# Helical minibinder contacts with ribonuclease P protein component 2

The site on ribonuclease P protein component 2 from a Candidatus Bathyarchaeota archaeon mixes nonpolar side chains with charges of both signs and exposed backbone. A binder must cover the nonpolar surface without stranding those polar groups away from water.

Target sequence: MRDKVRRRYFALKIDSNEKISQKEFMDAVWETILRLYGEYGASKMGLTLINYDADKGLAIIRATHTEIDKFRAAIAFITGMAAKPAAVRIITVSGTLKALHKKIGIKTH

Starting 66-residue minibinder: QESYYMKLRGRLILKQAYKVLRKLKKENIEAAKKLMERYVKLFKELGYSEESVKKVEKILEKAVNQ

All structures and binding changes were computed, and none was measured experimentally.

Binder helix 1 initially lay along the target's D69, K70, R72, A73, A76 and F77, while helix 2 met the target's R35, L36, Y37, A73 and F77. Each round made substitutions in the current lead, initially this starting binder, and was compared with it.

## The helix 2 face

In round 1, L46F was predicted to be tolerated, leaving binding about the same. Both leucine and phenylalanine packed from helix 2 against the target's F77, so the ring apparently added little. The current lead kept leucine.

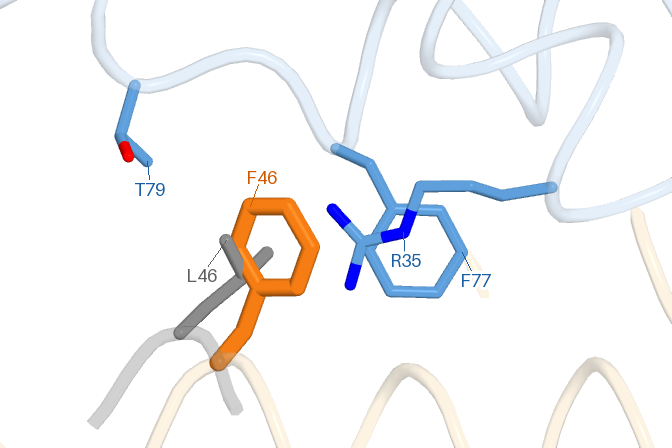
L46F near target R35, F77 and T79, with the old side chain gray, the new one orange and target residues blue. Each close-up shows one of several predicted models, with close polar atoms joined by dashes; some don't hold up in repeat predictions, and the text doesn't count them.

R38Y+E45Y, in round 2, was predicted to destabilize the complex and was dropped. On helix 2, R38 had packed on the target's L36 and hydrogen-bonded to its backbone, while E45 formed a salt bridge with the target's R35. The variant could not be placed reliably, and either loss may have mattered.

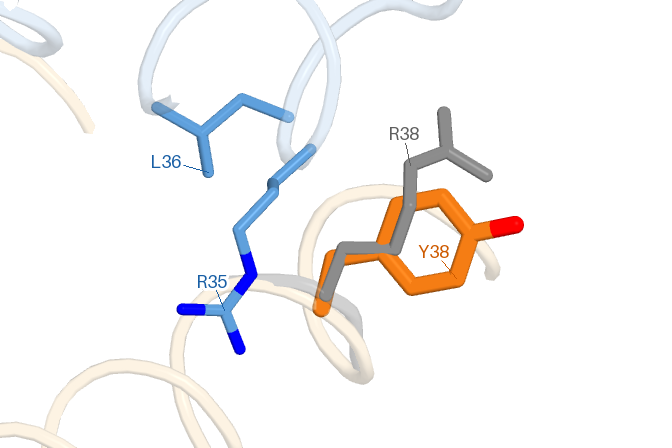
R38Y, overlaid on the earlier pose, near target R35 and L36.

## Contacts across both helices

With R9M+Q16E in round 3, the modelled interaction became much weaker, and the current lead stood. On helix 1, R9 had hydrogen-bonded to the backbone of target I78 and packed on target A87, while Q16 lay against target R72 and A73. Methionine's side chain cannot donate that bond, and glutamate adds a charge, but no dependable pose showed their effects.

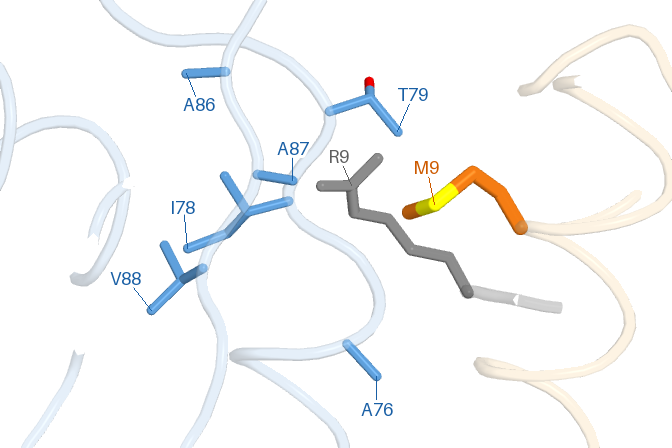
R9M near target A76, I78, T79 and A87.

Round 4 tested L42V+F43K, which was predicted to be highly damaging and was discarded. Both helix 2 residues had packed on the target's F77, and L42 also reached its R35 and L36. The binding mode became uncertain, plausibly because a shorter side chain and a new charge together disrupted this nonpolar cluster.

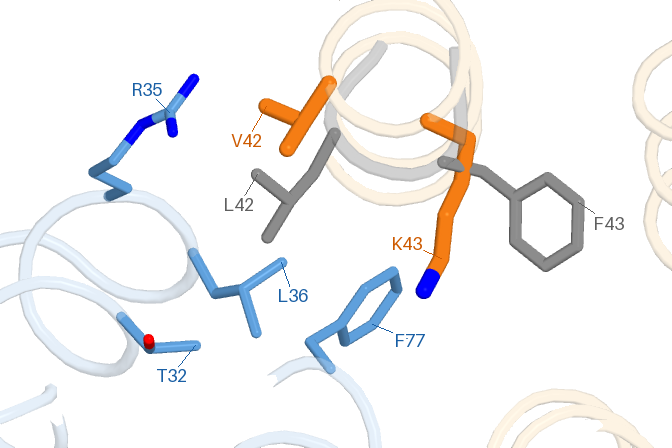
L42V+F43K, overlaid on the earlier pose, near target R35, L36 and F77.

E45D alone weakened the modelled interaction in round 5, so glutamate stayed. Aspartate keeps the negative charge but is one carbon shorter. The salt bridge to the target's R35 may therefore depend on reach, although the variant's placement was too uncertain to confirm this.

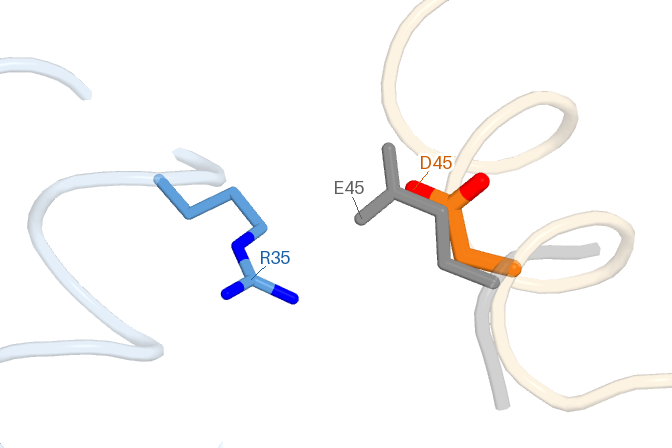
E45D beside target R35.

Round 6 isolated R9M, which was predicted to destabilize the complex and was not kept. No reliable pose emerged, but a nonpolar side chain may suit the target's exposed I78 backbone poorly. The decline was smaller than in round 3, suggesting that Q16E had added a penalty there.

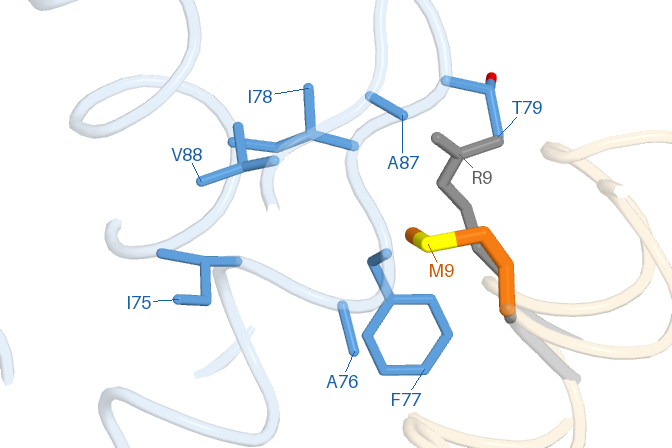
R9M, overlaid on the earlier pose, near target A76, I78 and A87.

R38I+E45V was predicted to be severely damaging in round 7, leaving the current lead in place and the variant's pose unresolved. Neither side chain can reproduce the polar bonds to the target's L36 backbone and R35. Both are also β-branched, which may have strained helix 2.

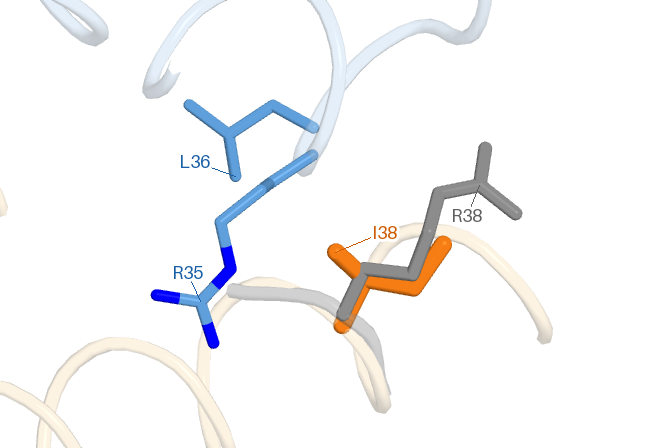
R38I, overlaid on the earlier pose, near target R35 and L36.

## The region around binder Y39

In round 8, R9M+Y39L gave a weaker modelled interaction and was set aside. Y39, on helix 2, had packed against the target's L36, A73 and F77 and hydrogen-bonded to its Y37. Leucine lacks both ring and hydroxyl, but the pose was doubtful and R9M alone had caused a similar decline, so the cost of Y39L was unclear.

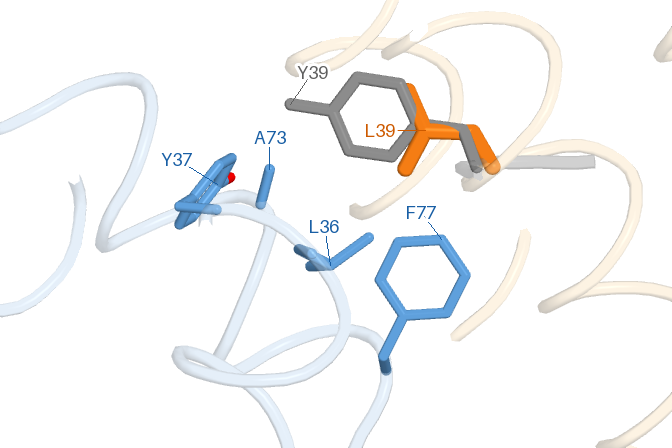
Y39L, overlaid on the earlier pose, near target L36, Y37, A73 and F77.

Round 9 combined K19N+Y39L, which was predicted to destabilize the complex sharply and was rejected. K19, on helix 1, had only grazed the target's D69. Removing a positive charge near that carboxylate may have compounded the loss of tyrosine, though the variant had no trustworthy arrangement to inspect.

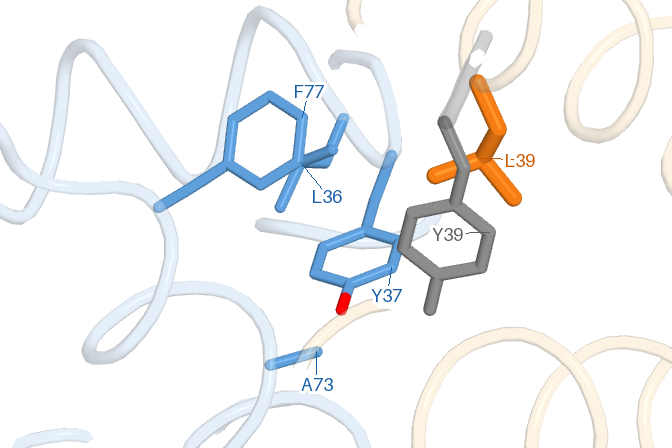
Y39L among target L36, Y37, A73 and F77.

The modelled interaction weakened with Q16S+L42I in round 10, and neither substitution was retained. Serine shortened the side chain facing target R72 and A73, while isoleucine reshaped the one against target R35, L36 and F77. Without a settled pose, neither could be singled out.

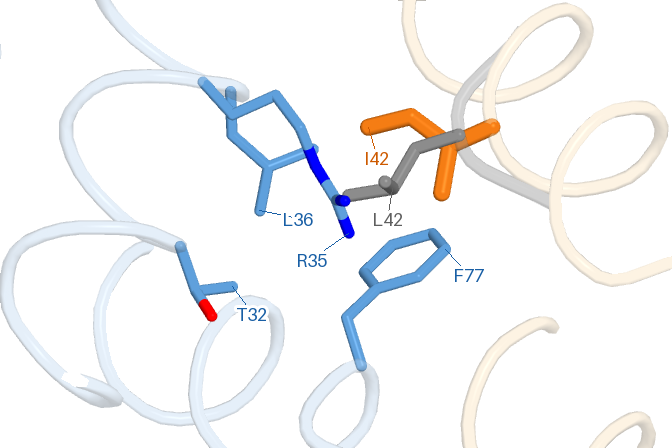
L42I near target T32, R35, L36 and F77.

For round 11, L35A+Y39H was predicted to be very damaging and went no further. Both original helix 2 residues had contacted the target's Y37, L35 by packing and Y39 by a hydrogen bond. The smaller replacements probably covered this patch less well, though their placement was unreliable.

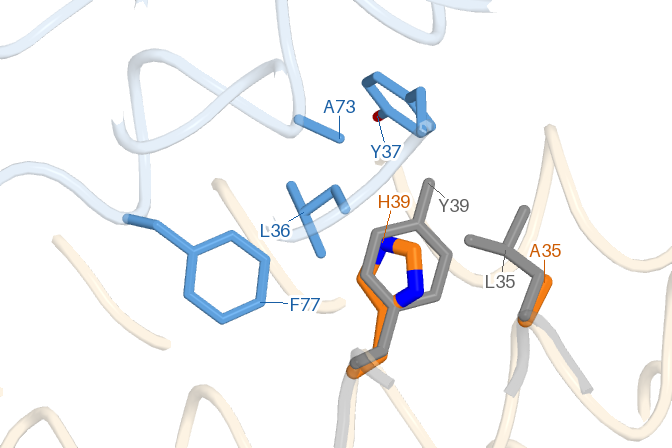
L35A+Y39H, overlaid on the earlier pose, near target L36, Y37, A73 and F77.

## Along helix 1

In round 12, R9N+Q16A was predicted to stabilize the complex and became the current lead. N9 gave up arginine's contacts with target I78 and A87 and only brushed target A76. A16 packed on target D69 and A73, whereas glutamine had met R72 and A73. Smaller side chains may have let the helix settle better, but neither was tested alone.

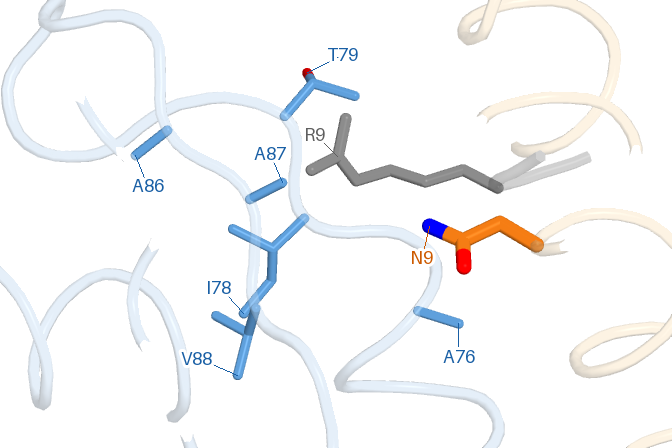
R9N near target A76, I78, T79 and A87.

A16N+Y39V, in round 13, made the modelled interaction far weaker and was abandoned. Asparagine put a larger, polar group where alanine had met target D69 and A73, and valine removed the ring and hydroxyl facing target Y37 and F77. Either could explain the failure to find a convincing pose.

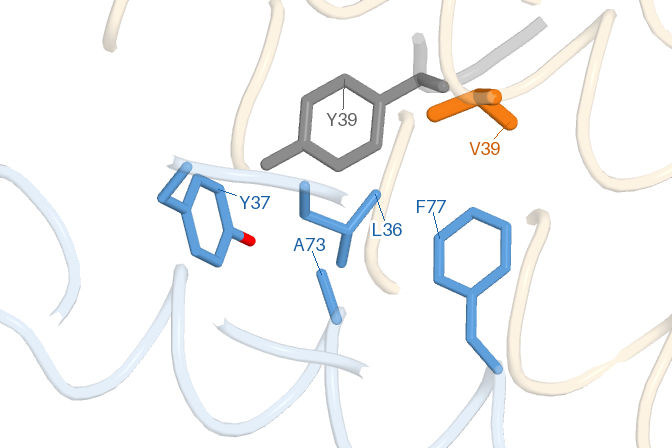
Y39V near target L36, Y37, A73 and F77.

Round 14 introduced K7V, which was predicted to destabilize the complex greatly, so lysine remained. K7 had no persistent contact with the target, and the variant's pose was uncertain. Contacts did not explain the result, although valine's low helix propensity might.

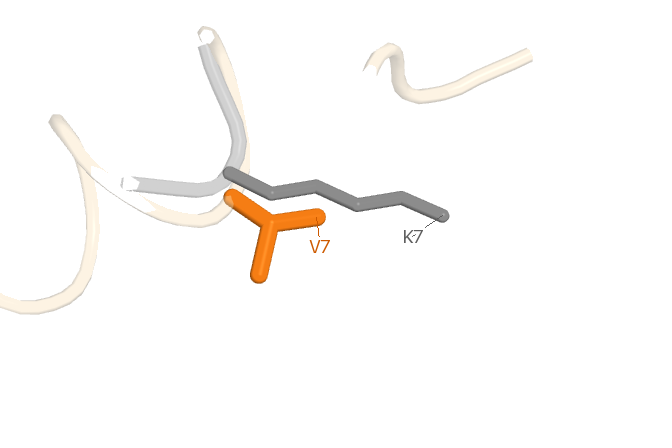
K7V, overlaid on the earlier pose, with no target residue close enough to draw.

L12R was predicted to be highly advantageous in round 15 and entered the current lead. L12 had by then lost its initial packing on target A76, and arginine only skimmed target A76, V88 and R89. Elsewhere, binder K19 gained a salt bridge with target D69, while binder R38 stopped packing on target L36. The benefit may have come from repositioning, since arginine's own contacts explained little.

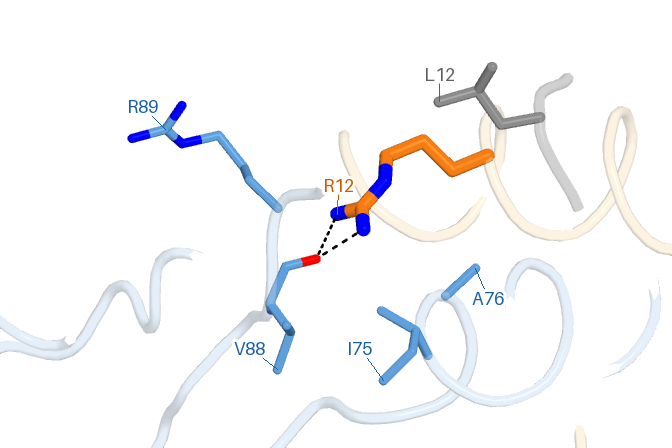
L12R near target A76, V88 and R89.

The modelled interaction grew stronger with M6Q+G10L in round 16, and both substitutions were carried forward. Q6 packed on the target's T79, where methionine had made no lasting contact. Neither G10 nor L10 engaged the target steadily, but replacing glycine may have stiffened helix 1. The two contributions were not separated.

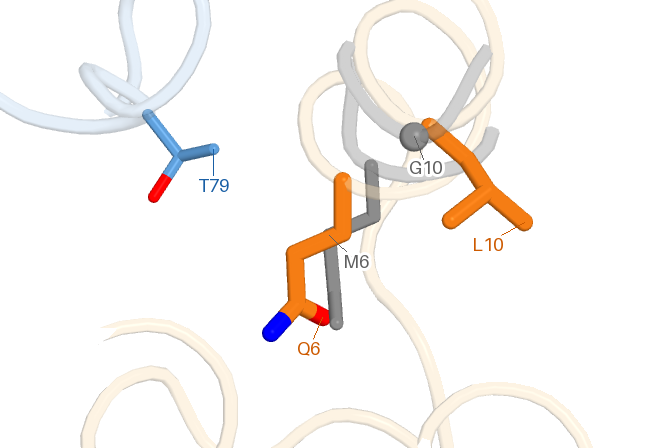
M6Q+G10L, with target T79.

In round 17, L8Y+A16V was predicted to destabilize the complex and was not adopted. Y8 packed on target A87 and R89, where leucine had only grazed A87, and V16 kept the contacts alanine then made with target R72 and A73. Binder Y48 also reached target T79, and binder R12 no longer lay near the like-charged target R89. These seemingly favorable changes did not explain the decline, though valine may have fitted the helix poorly.

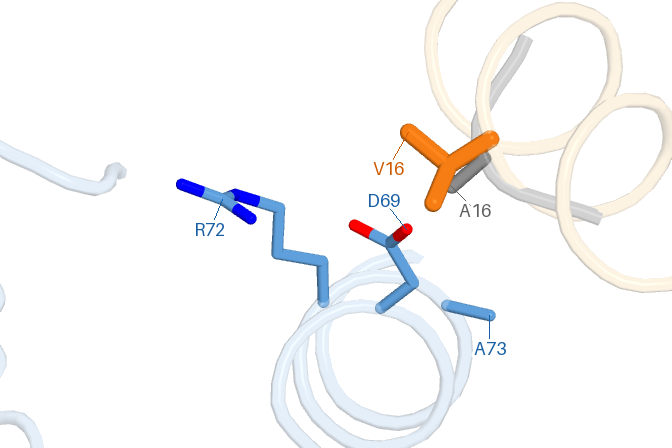
A16V near target D69, R72 and A73.

## The assembled interface

The best design came from round 16 and carried M6Q+R9N+G10L+L12R+Q16A. Its predicted interaction was much stronger than the starting binder's, with a confidently modelled interface.

Final sequence: QESYYQKLNLRRILKAAYKVLRKLKKENIEAAKKLMERYVKLFKELGYSEESVKKVEKILEKAVNQ

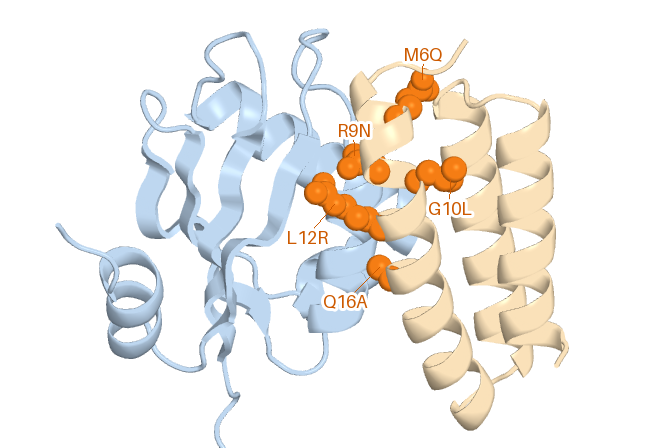
The final complex, with the target pale blue, the binder pale orange and side chains that differ from the start as orange spheres.

## What the target wants

The predictions favor keeping binder I13, Y39, L42, F43 and L46 as a nonpolar cluster around target F77, with phenylalanine also tolerated at 46. Beside it, they favor tyrosine at 39 and leucine at 35 against target Y37, arginine at 38 for the target's L36 backbone, and glutamate at 45 to reach target R35. Of these positions, only 45 and 46 were varied alone.

On helix 1, the favored design had alanine at 16 against target R72 and A73, and a small polar asparagine at 9, which ultimately hydrogen-bonded to the target's A76 and I78 backbone. Binder K19 and V20 met target D69, Q6 met target T79, and Y5 covered target D15 and P85 to A87. Arginine was preferred to leucine at 12 despite the nearby target R89.

The predictions argue against methionine at 9, aspartate at 45 and valine at 7. With less certainty, they also disfavor shrinking or charging the nonpolar cluster, replacing the polar groups at 38 and 45, and enlarging alanine at 16.